The target is the lactose-specific EIIA component of a Bacillota phosphotransferase system, which couples sugar uptake to phosphorylation. The site is almost entirely helical, and the binder is a 122-residue nanobody.

Target sequence: MTREELELTTIEIVAFAGDARSKYLGALEAANKGDFNKAEELIEEGNECIQEAHKTQTSMIQAEAAGEKIDVGFLVVHAQDHLMTVMLLRDLVKNFINLYKKCN

Starting nanobody: ELQLVESGGGLVQAGGSLTVSCAASGFTVSTSTMGWSRQAPGKERELVAGIAREGFTWYADTVKGRFTISRDNAKNTLYLQMNSLKPEDTAMYYCARMVSIEIGPPPAKFYWGQGTQVTVSG

Predicted complex (target, then binder):
């Protein structure tokens, strides 16, 4: 992959991770207001965004395994940070939803 | 058929502004990861700005604060607003699109238009 191609691919990963983050934060807001149906809908939408980011990441891993050179720079590390932190948020969102249900 | 057609290039004085456009057909700009690349004579092509779905934007350090990437969904068109232009910004500017490939190398396909020339004098 060229540096330009890697940068575009990384931008897409960051965008999907950002979309998932927004969906999970929206789910927390909905749950705080007692709208658990909306919260569940938003969580599912967030899970779909993470799946898209994972597909792109898997394709990069496959390219490296096939002998392509992947130049890991700060932008690639930044994309992985976004993906890893949103995966943690995904786990926490479920716990917060359960807490909100117990408080009602 | 997928097409990317750049326009709006020209000659501009240092410190001036210029907007280049990329008319897209065969896909929807608003749901695509796209960007602007440039290639100066004797240099490698470099990405200067990117935009993804939901409006996430990225800029190379060399243009940050001076360039703005945007899109008009009704016109299916990508833009690059370039302010405070320097002679170093002289290059052929290309509209770029990335399509993620789910399986196999490479991880994506990349498409570029024919380019539009931007020349900054002074």
């Amino acid at each position: 992959m060229t540096r330009e191609e890697l940068e575009l691919t990384t931008i897409e990963i960051v965008a999907f991770a950002g979309d998932a983050r927004s969906k999970y934060l929206g789910a927390l807001e909905a749950a705080n207001k007692g709208d658990f149906n909306k919260a569940e809908e938003l969580i599912e939408e967030g899970n779909e965004c993470i799946q898209e980011a994972h597909k792109t990441q898997t394709s990069m891993i496959q390219a490296e395994a096939a002998g392509e050179k992947i130049d890991v720079g700060f932008l690639v590390v930044h994309a992985q940070d976004h993906l890893m932190t949103v995966m943690l948020l995904r786990d926490l969102v479920k716990n917060f939803i359960n807490l909100y249900k117990k408080c009602n | 058929e997928l097409q990317l057609v750049e326009s709006g290039g020209g000659l501009v004085q240092a410190g001036g502004s210029l907007t280049v456009s990329c008319a897209a057909s065969g896909f929807t700009v608003s749901t695509s990861t796209m960007g602007w690349s440039r290639q100066a004579p004797g240099k490698e092509r470099e990405l200067v700005a990117g935009i993804a779905r939901e409006g996430f934007t990225w800029y190379a350090d060399t243009v940050k604060g001076r360039f703005t990437i945007s899109r008009d969904n009704a016109k299916n068109t990508l833009y690059l607003q370039m302010n405070s232009l320097k002679p170093e910004d002289t290059a052929m500017y290309y509209c770029a699109r990335m399509v993620s490939i789910e399986i196999g190398p490479p991880p994506a396909k990349f498409y570029w238009g024919q380019g539009t020339q931007v020349t900054v004098s002074g």

Numbering runs sequentially along each chain rather than by an antibody scheme. The site covers target residues from Met1 to Asp19 and from Glu52 to Ala63. Initially, the nanobody's CDR1 meets target Leu8 and Glu12, CDR2 lies along the helix from Glu7 to Asp19, the framework gathers around Glu4, and CDR3 reaches both stretches.

All structures and effects on binding here are computed, not measured. Each candidate is compared with the parent sequence, the best design up to that point.

## Candidate 1: position 108

The CDR3 mutation p.Ala108Leu ranks higher and is carried forward. Alanine has no consistent partner, whereas leucine reaches target Met1, Ser59 and Met60, and binder Pro107 gains contact with target Ala63. The larger hydrophobic side chain probably fills space beside the methionines.

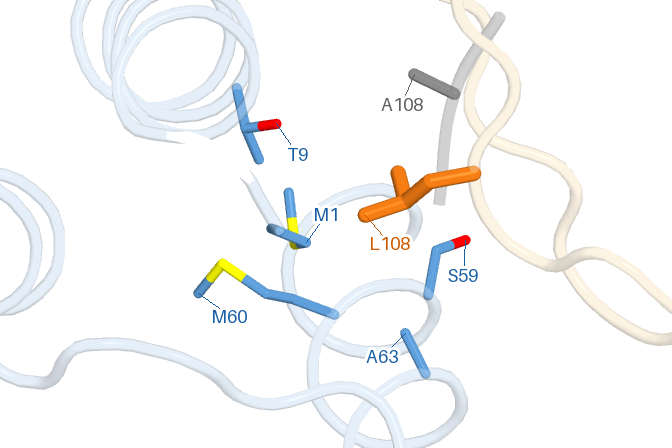
Close-up of p.Ala108Leu, with the old side chain gray, the new one orange, and target Met1, Thr9, Ser59, Met60 and Ala63 blue. Throughout, dashed lines are the polar contacts of just the one model drawn; some don't hold up in repeat predictions, and the text doesn't count them.

## Candidate 2: position 100

Also in CDR3, p.Ser100Arg is predicted to boost binding and joins the parent sequence. Serine only grazes the target. Arginine forms a salt bridge with target Glu52, hydrogen-bonds to Thr56 and lies against Lys55, while binder Arg53 gains bridges to target Glu12 and Glu52. These gains apparently outweigh the nearby positive charge of target Lys55 and its lost pairing with binder Glu102.

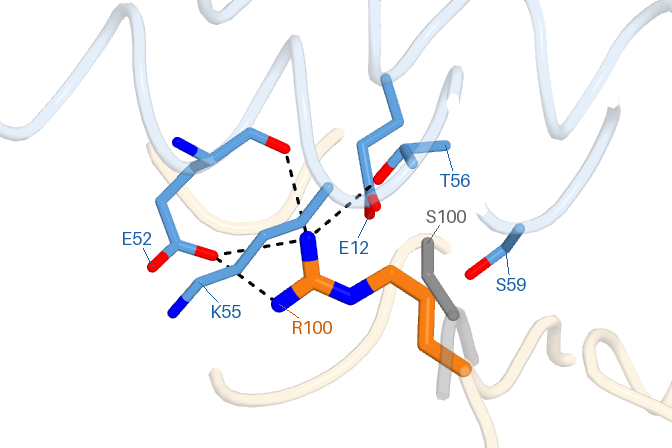
p.Ser100Arg with target Glu12, Glu52, Lys55, Thr56 and Ser59.

## Candidate 3: position 100

With p.Arg100Tyr, the design ranks far lower. Tyrosine still touches target Lys55 but gives up the Glu52 salt bridge and Thr56 hydrogen bond, suggesting that bulk cannot replace arginine's charge and polar reach.

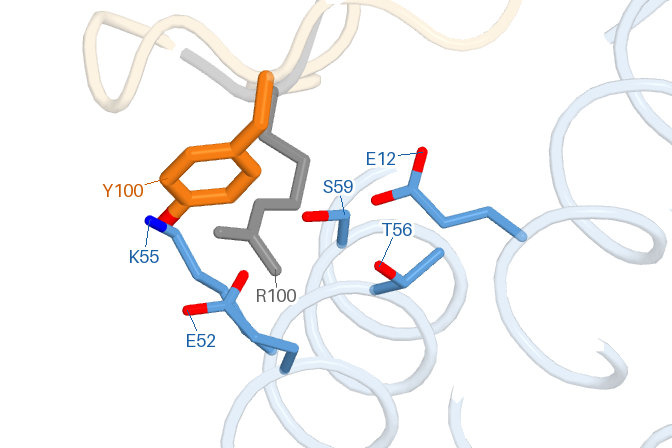
p.Arg100Tyr with target Glu12, Glu52, Lys55, Thr56 and Ser59.

## Candidate 4: positions 35 and 56

Combining p.Gly35Val in CDR1 with p.Phe56Leu in CDR2 is computed to be strongly unfavorable. In the parent sequence, glycine brushes target Leu8 and phenylalanine covers target Ile11, Val14 and Ala15. The candidate cannot be placed reliably on the target, so its contacts offer no explanation, and neither mutation can be singled out.

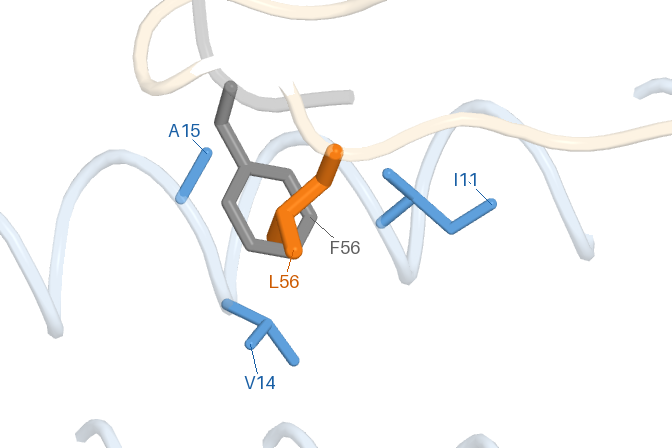
p.Phe56Leu with target Ile11, Val14 and Ala15.

## Candidate 5: positions 54 and 56

The CDR2 pair p.Glu54Leu and p.Phe56Trp leaves the ranking essentially unchanged and is not retained. Leucine removes a negative charge near target Asp19 and touches Phe16 instead, while tryptophan covers the same patch as phenylalanine. A larger ring seems tolerated, although opposing effects could be cancelling.

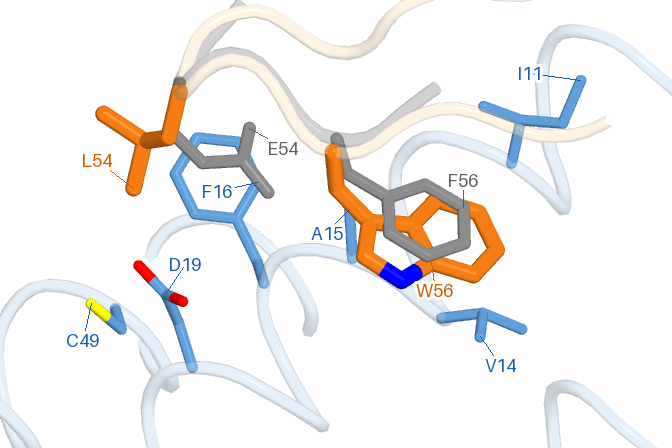
p.Glu54Leu and p.Phe56Trp with target Ile11, Val14, Ala15, Phe16 and Asp19.

## Candidate 6: positions 53 and 110

Together, p.Arg53Thr in CDR2 and p.Phe110Leu in CDR3 are predicted to diminish binding sharply. Threonine stays against target Phe16 but lacks arginine's bridges to Glu12 and Glu52. Leucine keeps target Glu5 and Leu8 while trading Met1 for Glu4. Lost charge pairing, lost aromatic packing or both could be responsible.

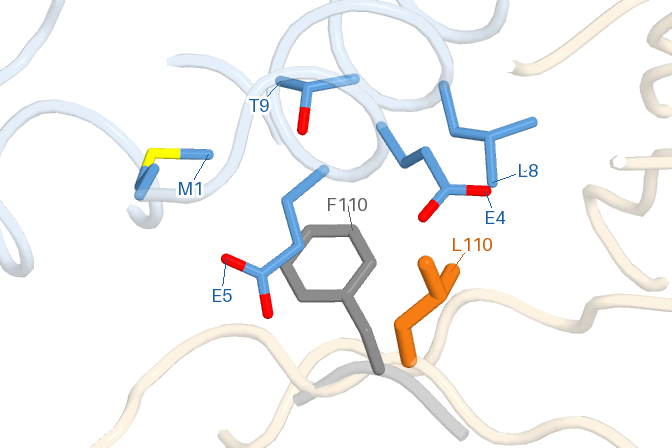
p.Phe110Leu with target Met1, Glu4, Glu5, Leu8 and Thr9.

## Candidate 7: position 108

The mutation p.Leu108Asp ranks far lower. Leucine's packing against target Met1, Ser59 and Met60 gives way to faint contact with Thr9 and Ser59, and binder Arg53 loses its salt bridges. A short, charged side chain is probably a poor match for the methionine surface.

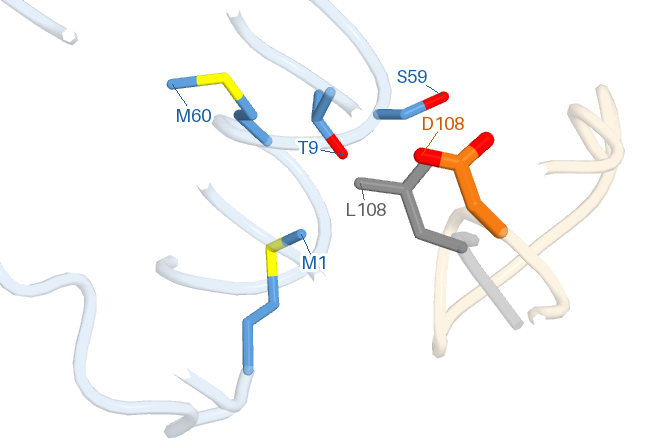
p.Leu108Asp with target Met1, Thr9, Ser59 and Met60.

## Candidate 8: position 33

In CDR1, p.Thr33Tyr is computed to be highly unfavorable. Threonine rests on target Leu8 and hydrogen-bonds to Glu12. Tyrosine touches target Glu12 and Phe16 but loses that bond and the Leu8 contact, perhaps because its ring carries the hydroxyl too far out.

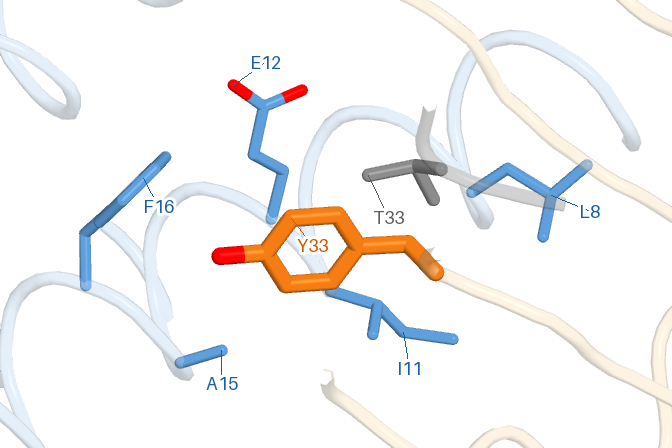
p.Thr33Tyr with target Leu8, Ile11, Glu12, Ala15 and Phe16.

## Candidate 9: positions 100 and 107

A candidate carrying p.Arg100Gly and p.Pro107Phe in CDR3 ranks much lower. Glycine forfeits arginine's interactions with target Glu52, Lys55 and Thr56. Phenylalanine keeps proline's partners, target Ser59, Gln62 and Ala63, and adds Ala66. A cost for losing arginine would agree with candidate 3, but either mutation could also loosen the loop.

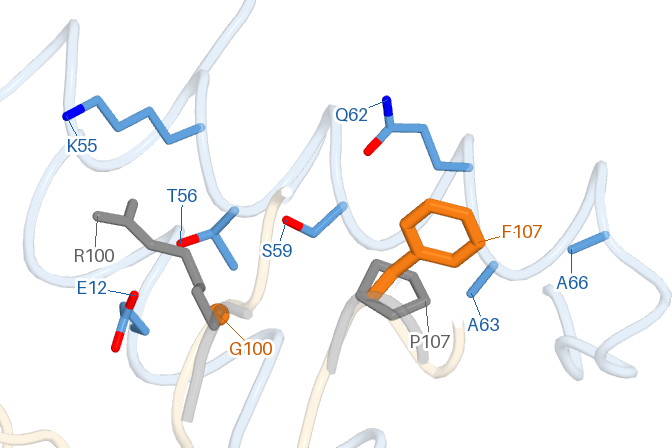
p.Arg100Gly and p.Pro107Phe with target Lys55, Thr56, Ser59, Gln62, Ala63 and Ala66.

## Candidate 10: position 108

Binding is predicted to diminish with p.Leu108Phe. The ring retains target Met1, Ser59 and Met60 and adds Thr9, yet binder Arg53 loses its bridge to target Glu12 and binder Pro107 leaves target Gln62. Fitting the ring in may displace other parts of the interface.

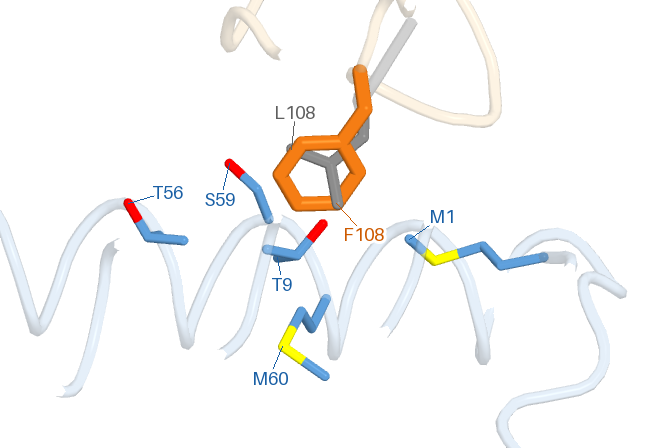
p.Leu108Phe with target Met1, Thr9, Thr56, Ser59 and Met60.

## Candidate 11: positions 58 and 98

Pairing p.Trp58Tyr in CDR2 with p.Met98Thr in CDR3 is computed to be very unfavorable. Tyrosine preserves the contact with target Ile11, but threonine reaches only Leu8 where methionine spans Leu8, Thr9 and Glu12. Binder Arg53 also loses its salt bridges. Shortening residue 98 plausibly contributes, though the mutations are not tested separately.

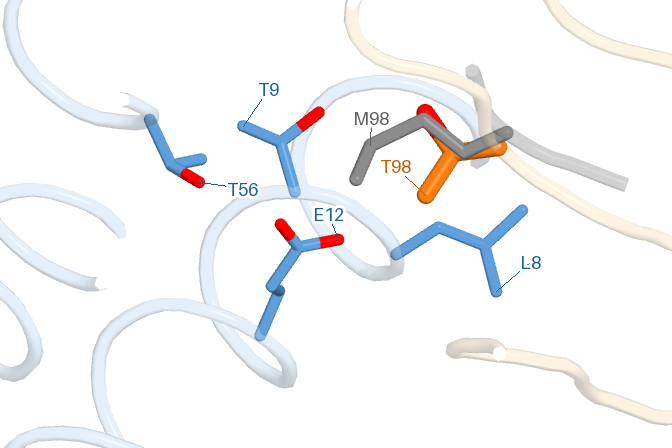
p.Met98Thr with target Leu8, Thr9, Glu12 and Thr56.

## Candidate 12: position 33

The p.Thr33His candidate ranks lower. Histidine keeps contact with target Leu8 and Glu12 and adds Ile11, but hydrogen-bonds to the Leu8 backbone instead of Glu12. As with tyrosine, extra surface apparently does not make up for threonine's compact fit and Glu12 bond.

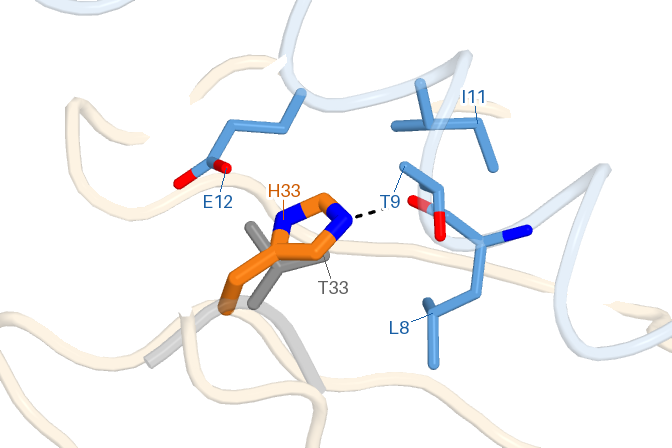
p.Thr33His with target Leu8, Thr9, Ile11 and Glu12.

## Candidate 13: position 108

The mutation p.Leu108Gln is computed to be unfavorable. Glutamine keeps target Ser59 but loses Met1 and Met60, and binder Arg53 switches from target Glu12 and Glu52 to Asp19. Even without a charge, a polar side chain appears less suited here than leucine.

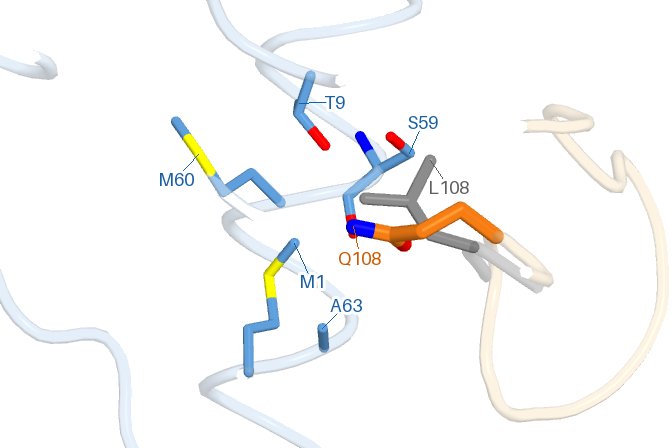
p.Leu108Gln with target Met1, Thr9, Ser59, Met60 and Ala63.

## Candidate 14: positions 54 and 56

In CDR2, p.Glu54Asn with p.Phe56Tyr is predicted to boost binding, and both enter the parent sequence. Asparagine removes the like charge beside target Asp19, hydrogen-bonds to the Ala15 backbone and touches Phe16. Tyrosine keeps target Ile11, Val14 and Ala15. Candidate 5 removes the same charge without benefit, so the new hydrogen bond may matter, but neither mutation can be credited alone.

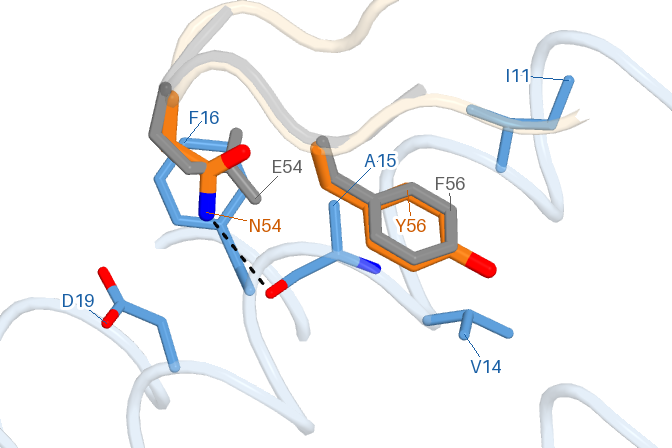
p.Glu54Asn and p.Phe56Tyr with target Ile11, Val14, Ala15, Phe16 and Asp19.

## Candidate 15: position 98

Against the updated parent sequence, p.Met98Glu ranks lower. Glutamate retains target Leu8 and Thr9 and adds hydrogen bonding to Thr9, but puts a negative charge beside Glu12, which methionine rests against. Repulsion and the cost of burying a carboxylate probably exceed the gain.

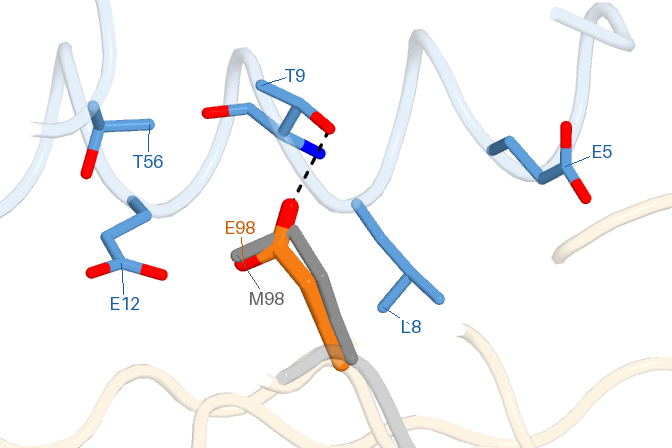
p.Met98Glu with target Glu5, Leu8, Thr9, Glu12 and Thr56.

## Candidate 16: positions 96 and 107

The CDR3 mutations p.Ala96Val and p.Pro107Thr are together computed to be about neutral, and the parent sequence stands. Valine firms up a marginal contact with target Leu8, while threonine only skims target Ser59 and abandons Gln62 and Ala63. The changes may offset each other, or each may matter little.

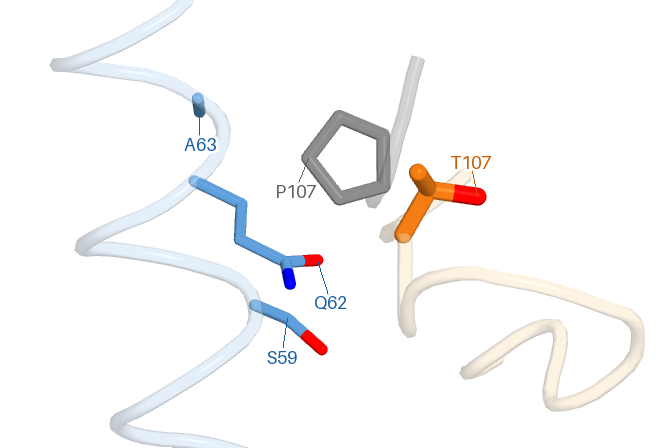
p.Pro107Thr with target Ser59, Gln62 and Ala63.

## The resulting design

Candidate 14 is the best overall and ranks far higher than the start, with a confidently predicted interface. It carries p.Glu54Asn, p.Phe56Tyr, p.Ser100Arg and p.Ala108Leu.

Final nanobody: ELQLVESGGGLVQAGGSLTVSCAASGFTVSTSTMGWSRQAPGKERELVAGIARNGYTWYADTVKGRFTISRDNAKNTLYLQMNSLKPEDTAMYYCARMVRIEIGPPPLKFYWGQGTQVTVSG

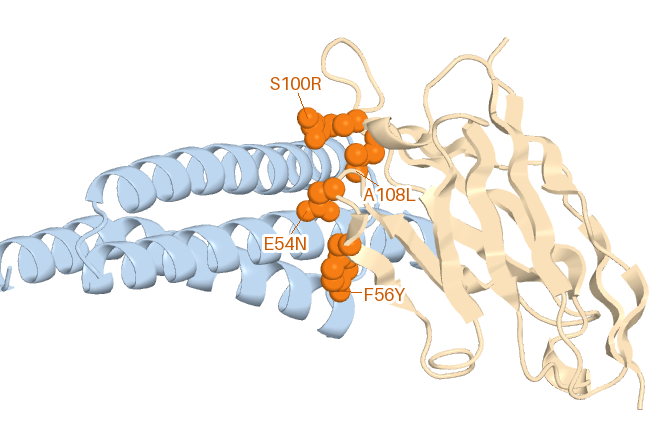
The whole final complex, with the target pale blue, the binder pale orange and side chains that differ from the start as orange spheres.

The predictions favor a binder that answers the target's acidic residues with positive charge and covers the hydrophobic surface around them. The clearest preferences are arginine at binder position 100, which ends up joining binder Arg53 in bridging target Glu12 and Glu52; a medium-sized aliphatic residue, leucine, at 108 beside target Met1; and a compact hydrogen-bond donor, threonine, at 33 facing target Glu12. Long, uncharged methionine suits position 98, over target Leu8 and Thr9.

Asparagine at binder position 54 and tyrosine at 56 are favored as a pair, offering a backbone hydrogen bond and aromatic cover around target Ala15. Binder Arg53, Trp58 and Phe110 look worth keeping, though they are changed only in combinations. The predictions disfavor bulky rings at 33, an acid at 98, loss of arginine at 100, and polar, acidic or oversized residues at 108, even when the replacement makes new contacts.